# A nanobody against a helix and a strand edge

How does a protein grip a surface that offers backbone as much as side chains? The edge of a β-strand presents amides and carbonyls that need hydrogen-bond partners in precise positions, while a helix beside it presents a mixture of polar and nonpolar groups. That is the problem posed by our target, an HMA domain-containing protein from Bacteroidota.

The target sequence, which may be one domain of the protein: MNTLQFKTNINCANCVRAVTPTLNGEPAIASWQVDTENPNKVLTVTTDLSEAQVLALVADAGFQAEKA

The starting nanobody: QWQLVESGGGLVQAGGSLRLSCTASGRPLSNYRMGWYRQTAGNEREWVAYIIDPDQIDYADSVKGRFTISRDNAKNTVYLQMNSLKPEDTAVYYCAAFKVEISGSIIRVTIISWGQGTPVTVSS

Here is the predicted structure of the unmutated complex.
Amino acid sequence: MNTLQFKTNINCANCVRAVTPTLNGEPAIASWQVDTENPNKVLTVTTDLSEAQVLALVADAGFQAEKA
Amino acid sequence: QWQLVESGGGLVQAGGSLRLSCTASGRPLSNYRMGWYRQTAGNEREWVAYIIDPDQIDYADSVKGRFTISRDNAKNTVYLQMNSLKPEDTAVYYCAAFKVEISGSIIRVTIISWGQGTPVTVSS
């Protein structure tokens, strides 16, 4: 498994709640974290998924992400 | 190691009800957050419900008003009461346990365990 990092617009606790169902529903994701006070709102994901697959998940949840 | 075991699935007619149970062995559920997901063949798992604590329960829009999640910590069990079932509710239902850790502004979520699934079929 690899650790992938993304710049996002996940900027608050309610935003974390909103993305949680989508990220937790992917069996290939072992863990994830968001630093909501970081200027780039960095999402860190531990997974075997590709960067493109994780970007698609974040978009499905209604948020924006790009490779950090 | 945790084992989560789902039960209570089966065949039911549209409009009917089922109660799913998710029982954990090895560790108490009270220390973890729990959710239900469902999956049809060839599709991604779909979130159904979360129970974070007594004051934070959330449901997918497609099941609001019909499904109720609850937790009995004494029995180490999470329930999903499914009422007014529709054919589109047909899926394999999974429970999951996860931990949320907060350190300052960092929120970390770790998925601890998934159950093996319990199939639910809703006939028209």

Every structure and binding outcome here is a prediction, with no measurement behind it. Residues are numbered sequentially along each chain, rather than by an antibody convention.

In the starting model, the binder's CDR3 pairs with the target backbone between Ala30 and Thr36. The binder's Tyr37, Trp47 and Tyr50 meet the target helix around Pro21, and its Asp58 forms a salt bridge with target Arg17. Each variant is made from the best design so far, which we call the working design, and compared with it.

## CDR3 along the strand and beside the helix

We begin with S105E. The binder's Ser105 hydrogen-bonds to target Asp35, bonds through its backbone to Thr36, and rests against Glu37. The predicted call is a large reduction in binding, so serine stays. No reliable bound arrangement emerges, leaving no new contacts to inspect. A reasonable inference is that a carboxylate is unwelcome between two acidic target residues.

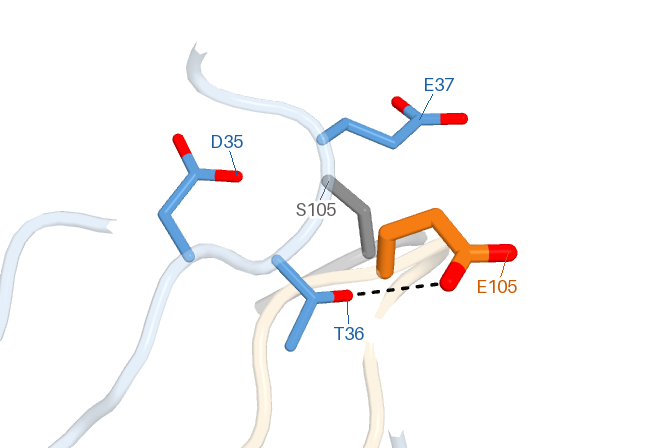
S105E beside target Asp35, Thr36 and Glu37, with the old side chain gray, the new one orange and target residues blue. Throughout, dashed lines are the polar contacts of just the one model drawn; the text follows the consensus of the predictions, so the two can differ.

Next is F98W, where the binder's phenylalanine only grazes Asn24 on the target helix. With F98W, the binder is predicted to hold the target more tightly, and this becomes the working design. Tryptophan also only grazes Asn24, so the contacts do not explain the gain. Perhaps the larger ring supports the shape of CDR3.

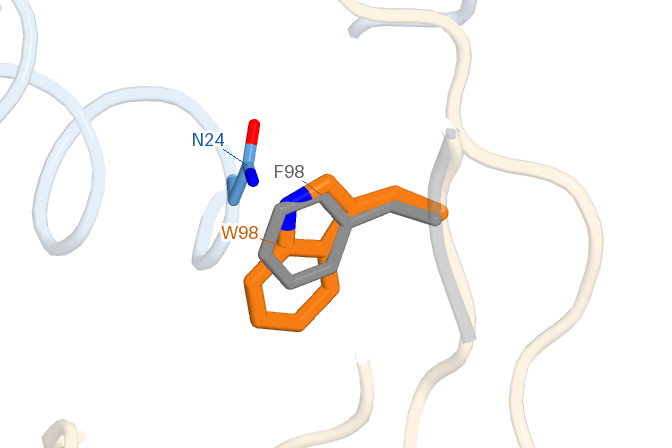
F98W beside target Asn24.

Now we combine I107Y and V109T. The binder's Ile107 touches target Val16 and pairs with the backbone of Val34, while its Val109 lies against target Trp32 and pairs with that backbone. This variant shows essentially no change in computed affinity, and neither edit is kept.

Tyr107 additionally reaches target Ala13 and Thr36, and Thr109 retains valine's contacts. Elsewhere, binder Tyr50 and Asp58 regain their starting contacts with target Thr20 and Arg17, while binder Ile106 loses target Gln33. More contacts need not add up to a better design.

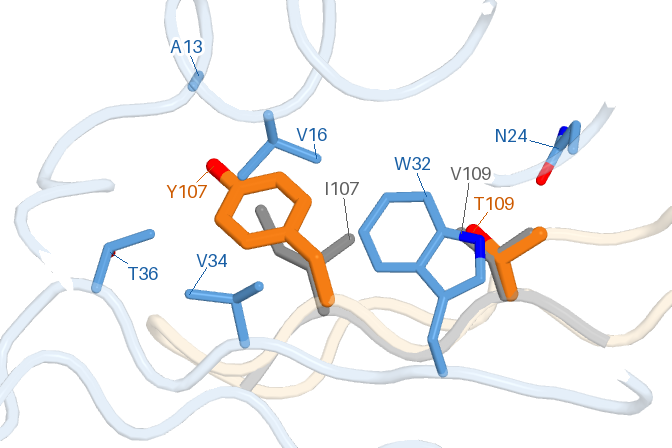
I107Y and V109T with target Ala13, Val16, Asn24, Trp32, Val34 and Thr36.

W98T with V109S shrinks two binder side chains, one skimming target Asn24 and the other resting on target Trp32. The modelled interface after these edits is far less stable, and we discard them. There is no dependable complex to examine. Lost nonpolar bulk is a plausible cause, though this pair cannot tell us at which position.

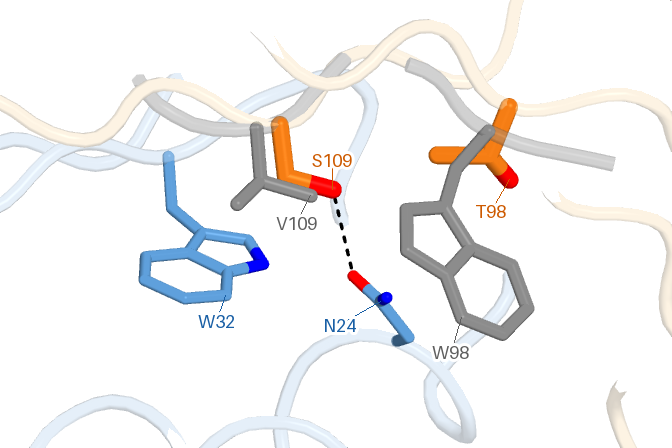
W98T and V109S with target Asn24 and Trp32.

We look at V109T alone, again replacing the valine against target Trp32. The prediction is that it does essentially nothing to binding, and we keep valine. Threonine preserves both the packing and the backbone hydrogen bond, probably because it has nearly the same branched shape.

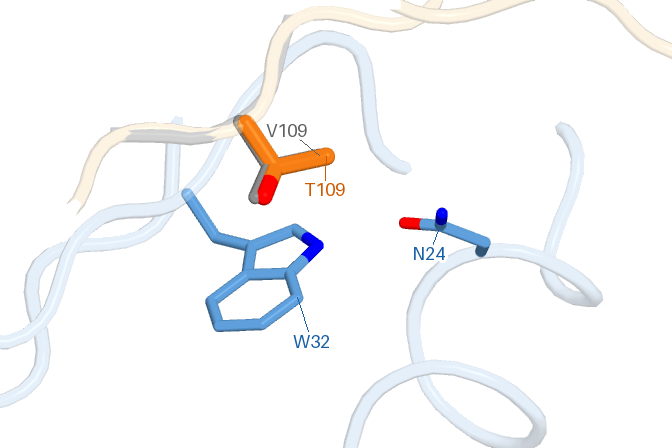
V109T with target Asn24 and Trp32.

W98N and R108S replace the binder's ring near target Asn24 and its arginine lying against target Gln33. With this pair, the binder is expected to bind much less tightly, so the working design stands. The model cannot place the binder with confidence. Either edit could be removing support from CDR3.

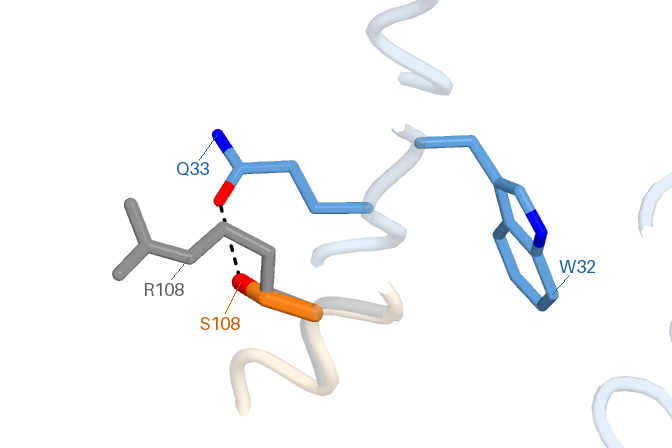
R108S with target Trp32 and Gln33.

W98T and R108Q revisit those binder positions, next to target Asn24 and Gln33. This variant gives a large loss in predicted affinity and is set aside. Again no trustworthy pose emerges. Glutamine keeps more of arginine's length than serine does, yet the result is similar, which casts suspicion on the shared loss of Trp98.

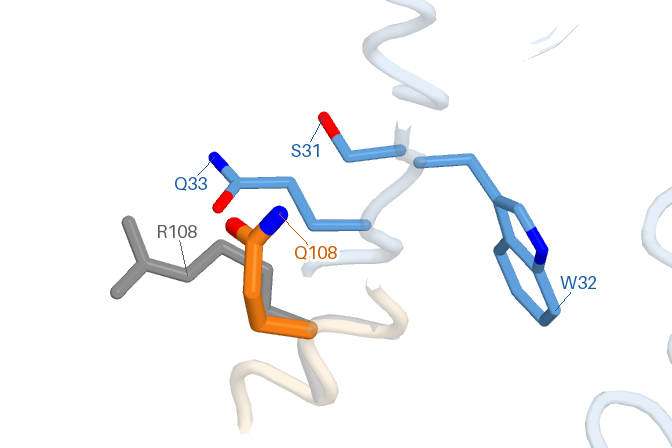
R108Q with target Ser31, Trp32 and Gln33.

Back at the acidic end of the strand, we try S105F and I106H. Binder Ser105 hydrogen-bonds to target Asp35, and binder Ile106 lies across target Gln33 and Asp35. The interface after these edits is predicted to be far less stable, and neither goes forward. The bound geometry becomes uncertain. Phenylalanine lacks serine's hydroxyl and may crowd the site, while histidine replaces a good strand-forming residue, so either could be responsible.

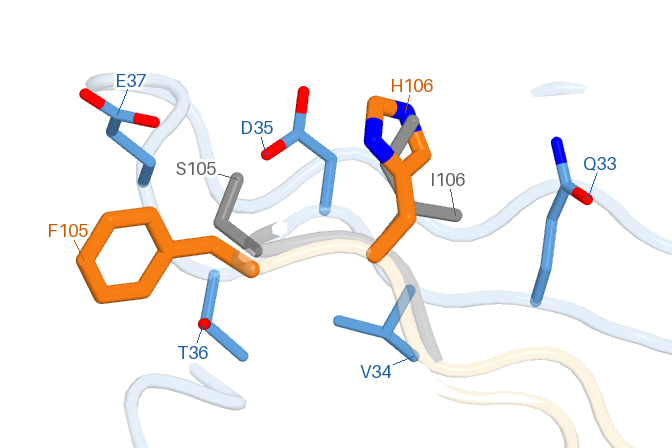
S105F and I106H along the target from Gln33 to Glu37.

## Aromatic residues in CDR1 and CDR3

Y32L changes the binder's own Tyr32, a CDR1 residue with no persistent target contact. The computed verdict is about the same binding, and tyrosine stays. Leucine makes no lasting contact either, as we might expect for a position outside the interface.

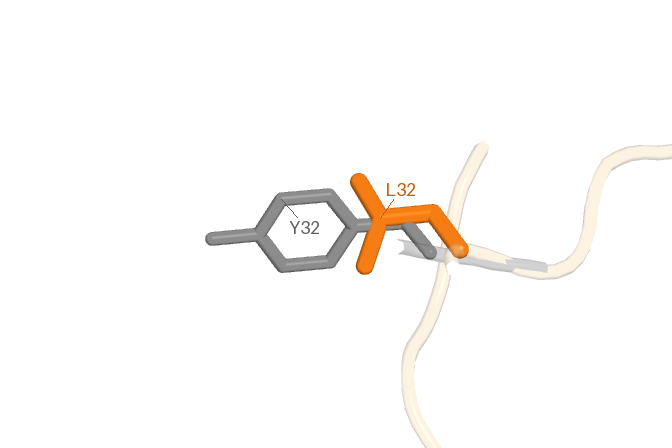
Y32L in the binder, with no target residue near enough to draw.

W98A cuts the binder's tryptophan, which brushes target Asn24, down to a methyl group. With W98A, the modelled binder holds the target far less tightly, so we retain tryptophan. No convincing complex forms, and this time a single edit is responsible. Losing the ring could therefore account for the earlier pairs that removed it. Since its direct contact is so light, I infer a structural role, perhaps bracing CDR3.

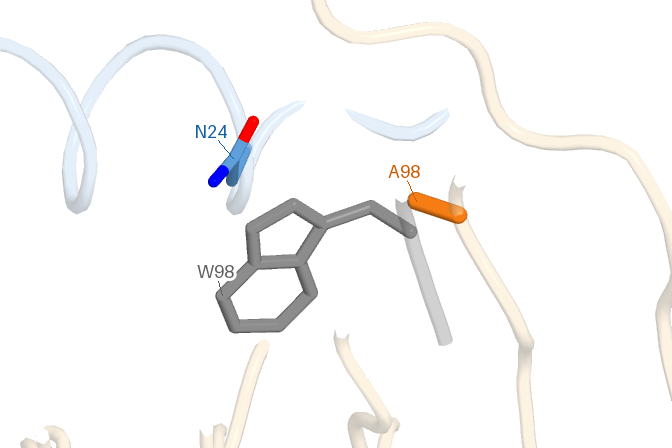
W98A beside target Asn24.

## The strand edge and its acidic end

R108Y and V109T alter the binder residues resting on target Gln33 and Trp32, respectively. For this variant, computed affinity falls sharply, and the working design is unchanged. No pose is reliable enough to interpret. Because V109T alone is neutral, tyrosine is the likelier cause, possibly through its rigid bulk, although an effect of the combination remains possible.

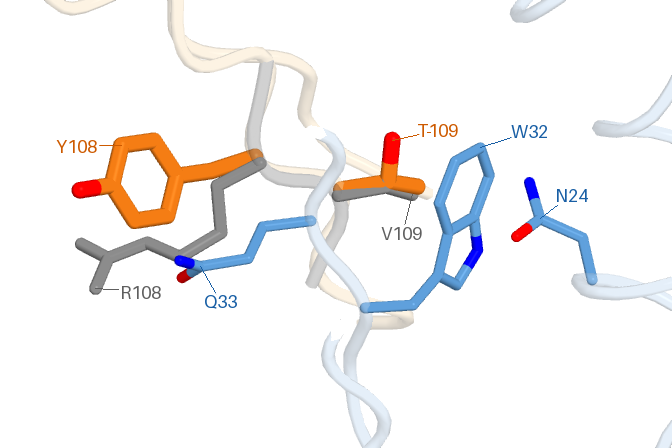
R108Y and V109T with target Asn24, Trp32 and Gln33.

S105K puts a positive charge where the binder's serine meets target Asp35, Thr36 and Glu37. The predicted interface after S105K is less stable, and serine remains. Lysine keeps the backbone bonds to Thr36 and the contact with Glu37, but loses the hydrogen bond to Asp35. Complementary charge apparently cannot replace a short, well-placed hydroxyl.

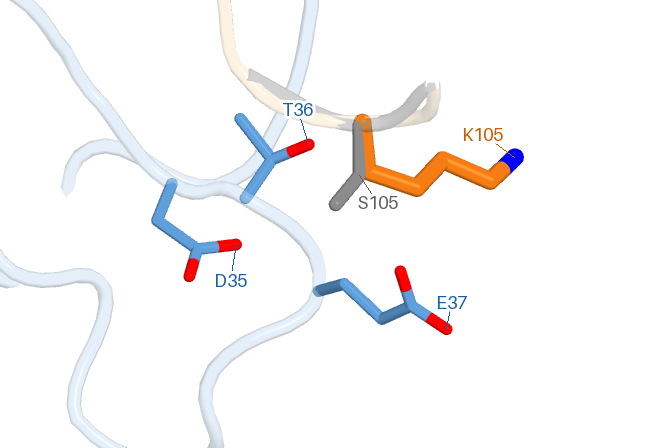
S105K with target Asp35, Thr36 and Glu37.

We then look at S105R, replacing that same hydrogen-bond partner of target Asp35. The predicted call is reduced binding, and the edit is dropped. Arginine does form a salt bridge with Asp35 and lies against both Asp35 and Glu37, but the backbone-to-backbone bond with target Thr36 is gone. Both positive residues cost less than glutamate did, which suggests that charge matters here, though serine's fit matters more.

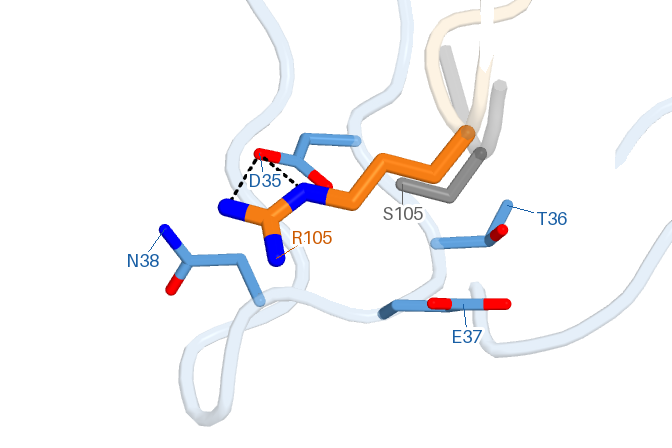
S105R with target Asp35, Thr36, Glu37 and Asn38.

## Where the paired strands meet the helix

Consider R108S together with I111L. Binder Arg108 leans on target Gln33, while binder Ile111 touches target Asn24 and pairs with the backbone of Ala30. With these edits, the binder is predicted to bind much more tightly, and both enter the working design.

Ser108 only skims target Trp32 and Gln33. Leu111 keeps the Ala30 bond but gives up Asn24. The new contacts appear elsewhere: binder Trp98 settles against target Asn24, and binder Tyr50 hydrogen-bonds to Asn24 and touches Thr20. Leucine may make room for those rings to meet the helix, but neither edit is tested alone, so the credit belongs to the pair. Notice that R108S appeared earlier alongside W98N, with the opposite result.

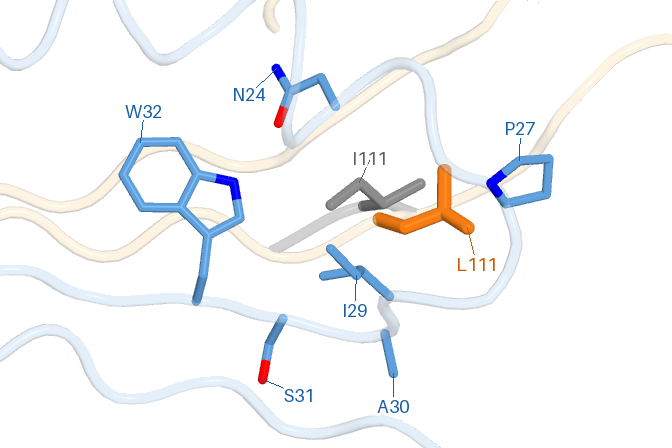
I111L with target Asn24, Pro27 and Ile29 through Trp32.

I106V removes one carbon from the binder side chain spanning target Gln33 and Asp35. This variant shows no appreciable change in predicted affinity, so isoleucine stays. Valine touches both residues too, suggesting that the smaller branched side chain is enough.

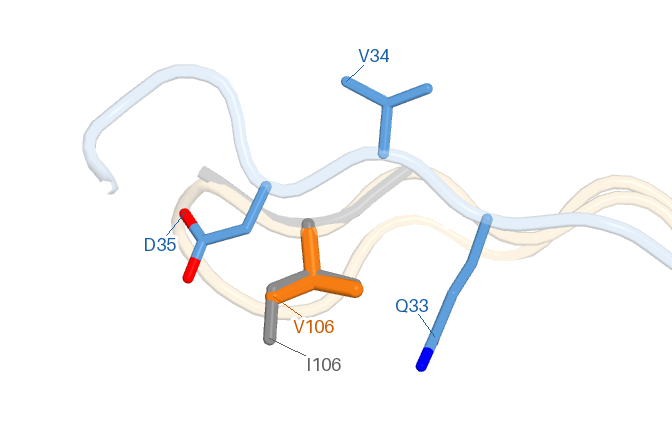
I106V with target Gln33, Val34 and Asp35.

T110I replaces the binder threonine that sits against target Ser31. The computed interface after T110I is far less stable, and we keep threonine. Isoleucine scarcely reaches Ser31, binder Leu111 loses its backbone bond to target Ala30, and binder Tyr50 and Trp98 lose their hold on target Asn24. Binder Ile107 does gain a contact with target Ala13. The larger, nonpolar side chain seems to loosen the end of the strand pairing, and the helix contacts with it.

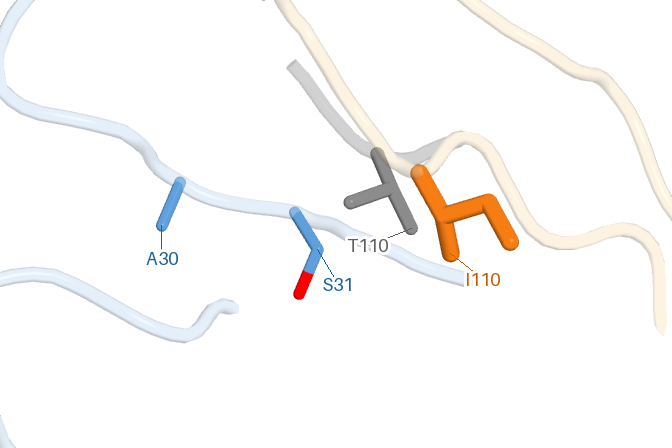
T110I with target Ala30 and Ser31.

Now take I107M and L111G. Binder Ile107 touches target Val16 and pairs with Val34, and binder Leu111 pairs with target Ala30. The prediction is a large reduction in binding, and neither edit is kept.

Met107 retains its predecessor's contacts and adds target Ala13, whereas Gly111 hardly meets Ala30. Binder Tyr37 loses its hydrogen bond to the backbone of target Gly25, and binder Tyr50 loses contacts with target Thr20 and Asn24. Glycine's flexibility and missing side chain are the likelier explanation, though the edits are not separated.

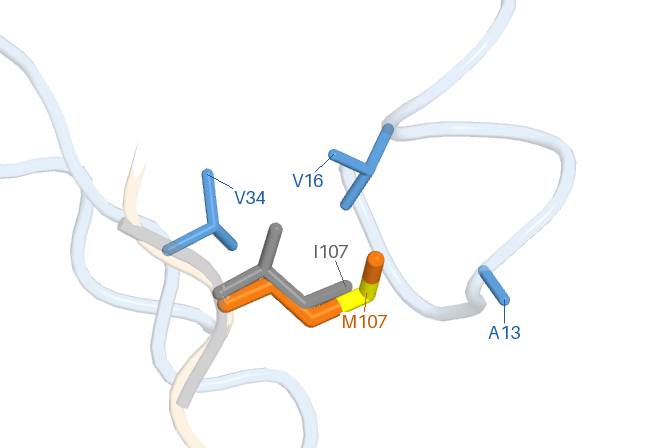
I107M with target Ala13, Val16 and Val34.

I107Y, on its own, replaces that same binder isoleucine beside target Val16 and Val34. With I107Y, the binder is expected to bind more tightly, and the edit joins the working design. Tyrosine keeps the Val34 backbone bond and spreads across target Ala13, Val16 and Thr36, plausibly covering more surface between helix and strand. It made the same contacts without a gain when paired with V109T in an earlier working design, so its benefit seems to depend on the surrounding sequence.

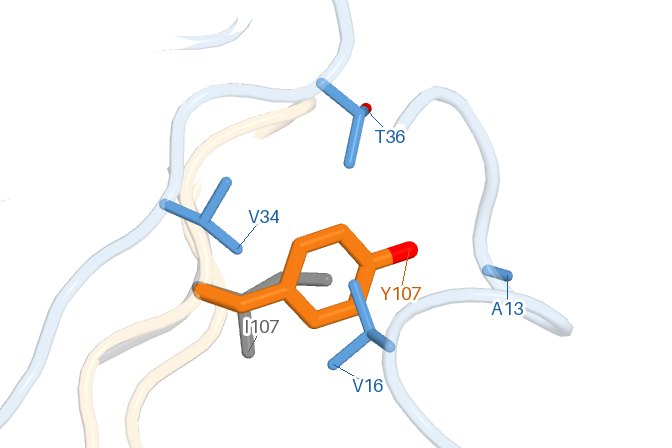
I107Y with target Ala13, Val16, Val34 and Thr36.

## The whole interface

The best design overall carries F98W, I107Y, R108S and I111L. It is predicted to bind far better than the start, and its interface is modelled with confidence.

Its sequence: QWQLVESGGGLVQAGGSLRLSCTASGRPLSNYRMGWYRQTAGNEREWVAYIIDPDQIDYADSVKGRFTISRDNAKNTVYLQMNSLKPEDTAVYYCAAWKVEISGSIYSVTLISWGQGTPVTVSS

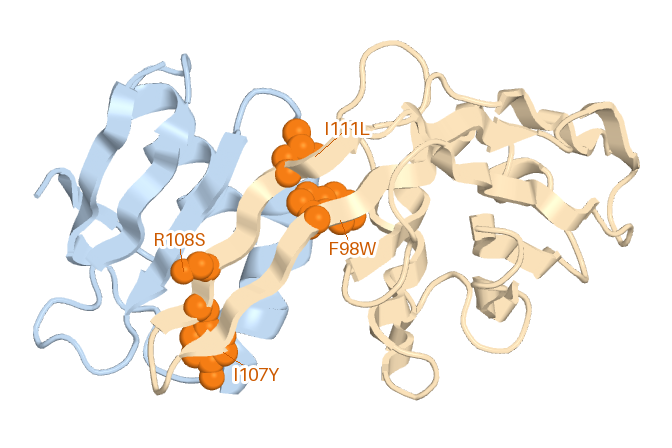
The final complex, with the target pale blue, the binder pale orange and side chains that differ from the start as orange spheres.

So what does this target want? The predictions favor a CDR3 that extends its sheet, with binder positions 105, 107, 109 and 111 pairing with the backbones of target Thr36, Val34, Trp32 and Ala30. Along that binder strand, they favor a small hydroxyl at 105, isoleucine or valine at 106, valine or threonine at 109, and threonine at 110. Serine at 108 and leucine at 111 are favored together, and in their company so is tyrosine at 107.

Against the helix, they favor a large aromatic residue at binder position 98, with tryptophan ahead of phenylalanine. The binder's Tyr37, Trp47, Tyr50, Asp58 and Trp114 also carry this face, though no edit tests them.

The predictions argue against small residues at 98, charged residues at 105 and isoleucine at 110. Less certainly, because the evidence comes from paired edits, they also argue against tyrosine at 108, glycine at 111, and phenylalanine at 105 together with histidine at 106.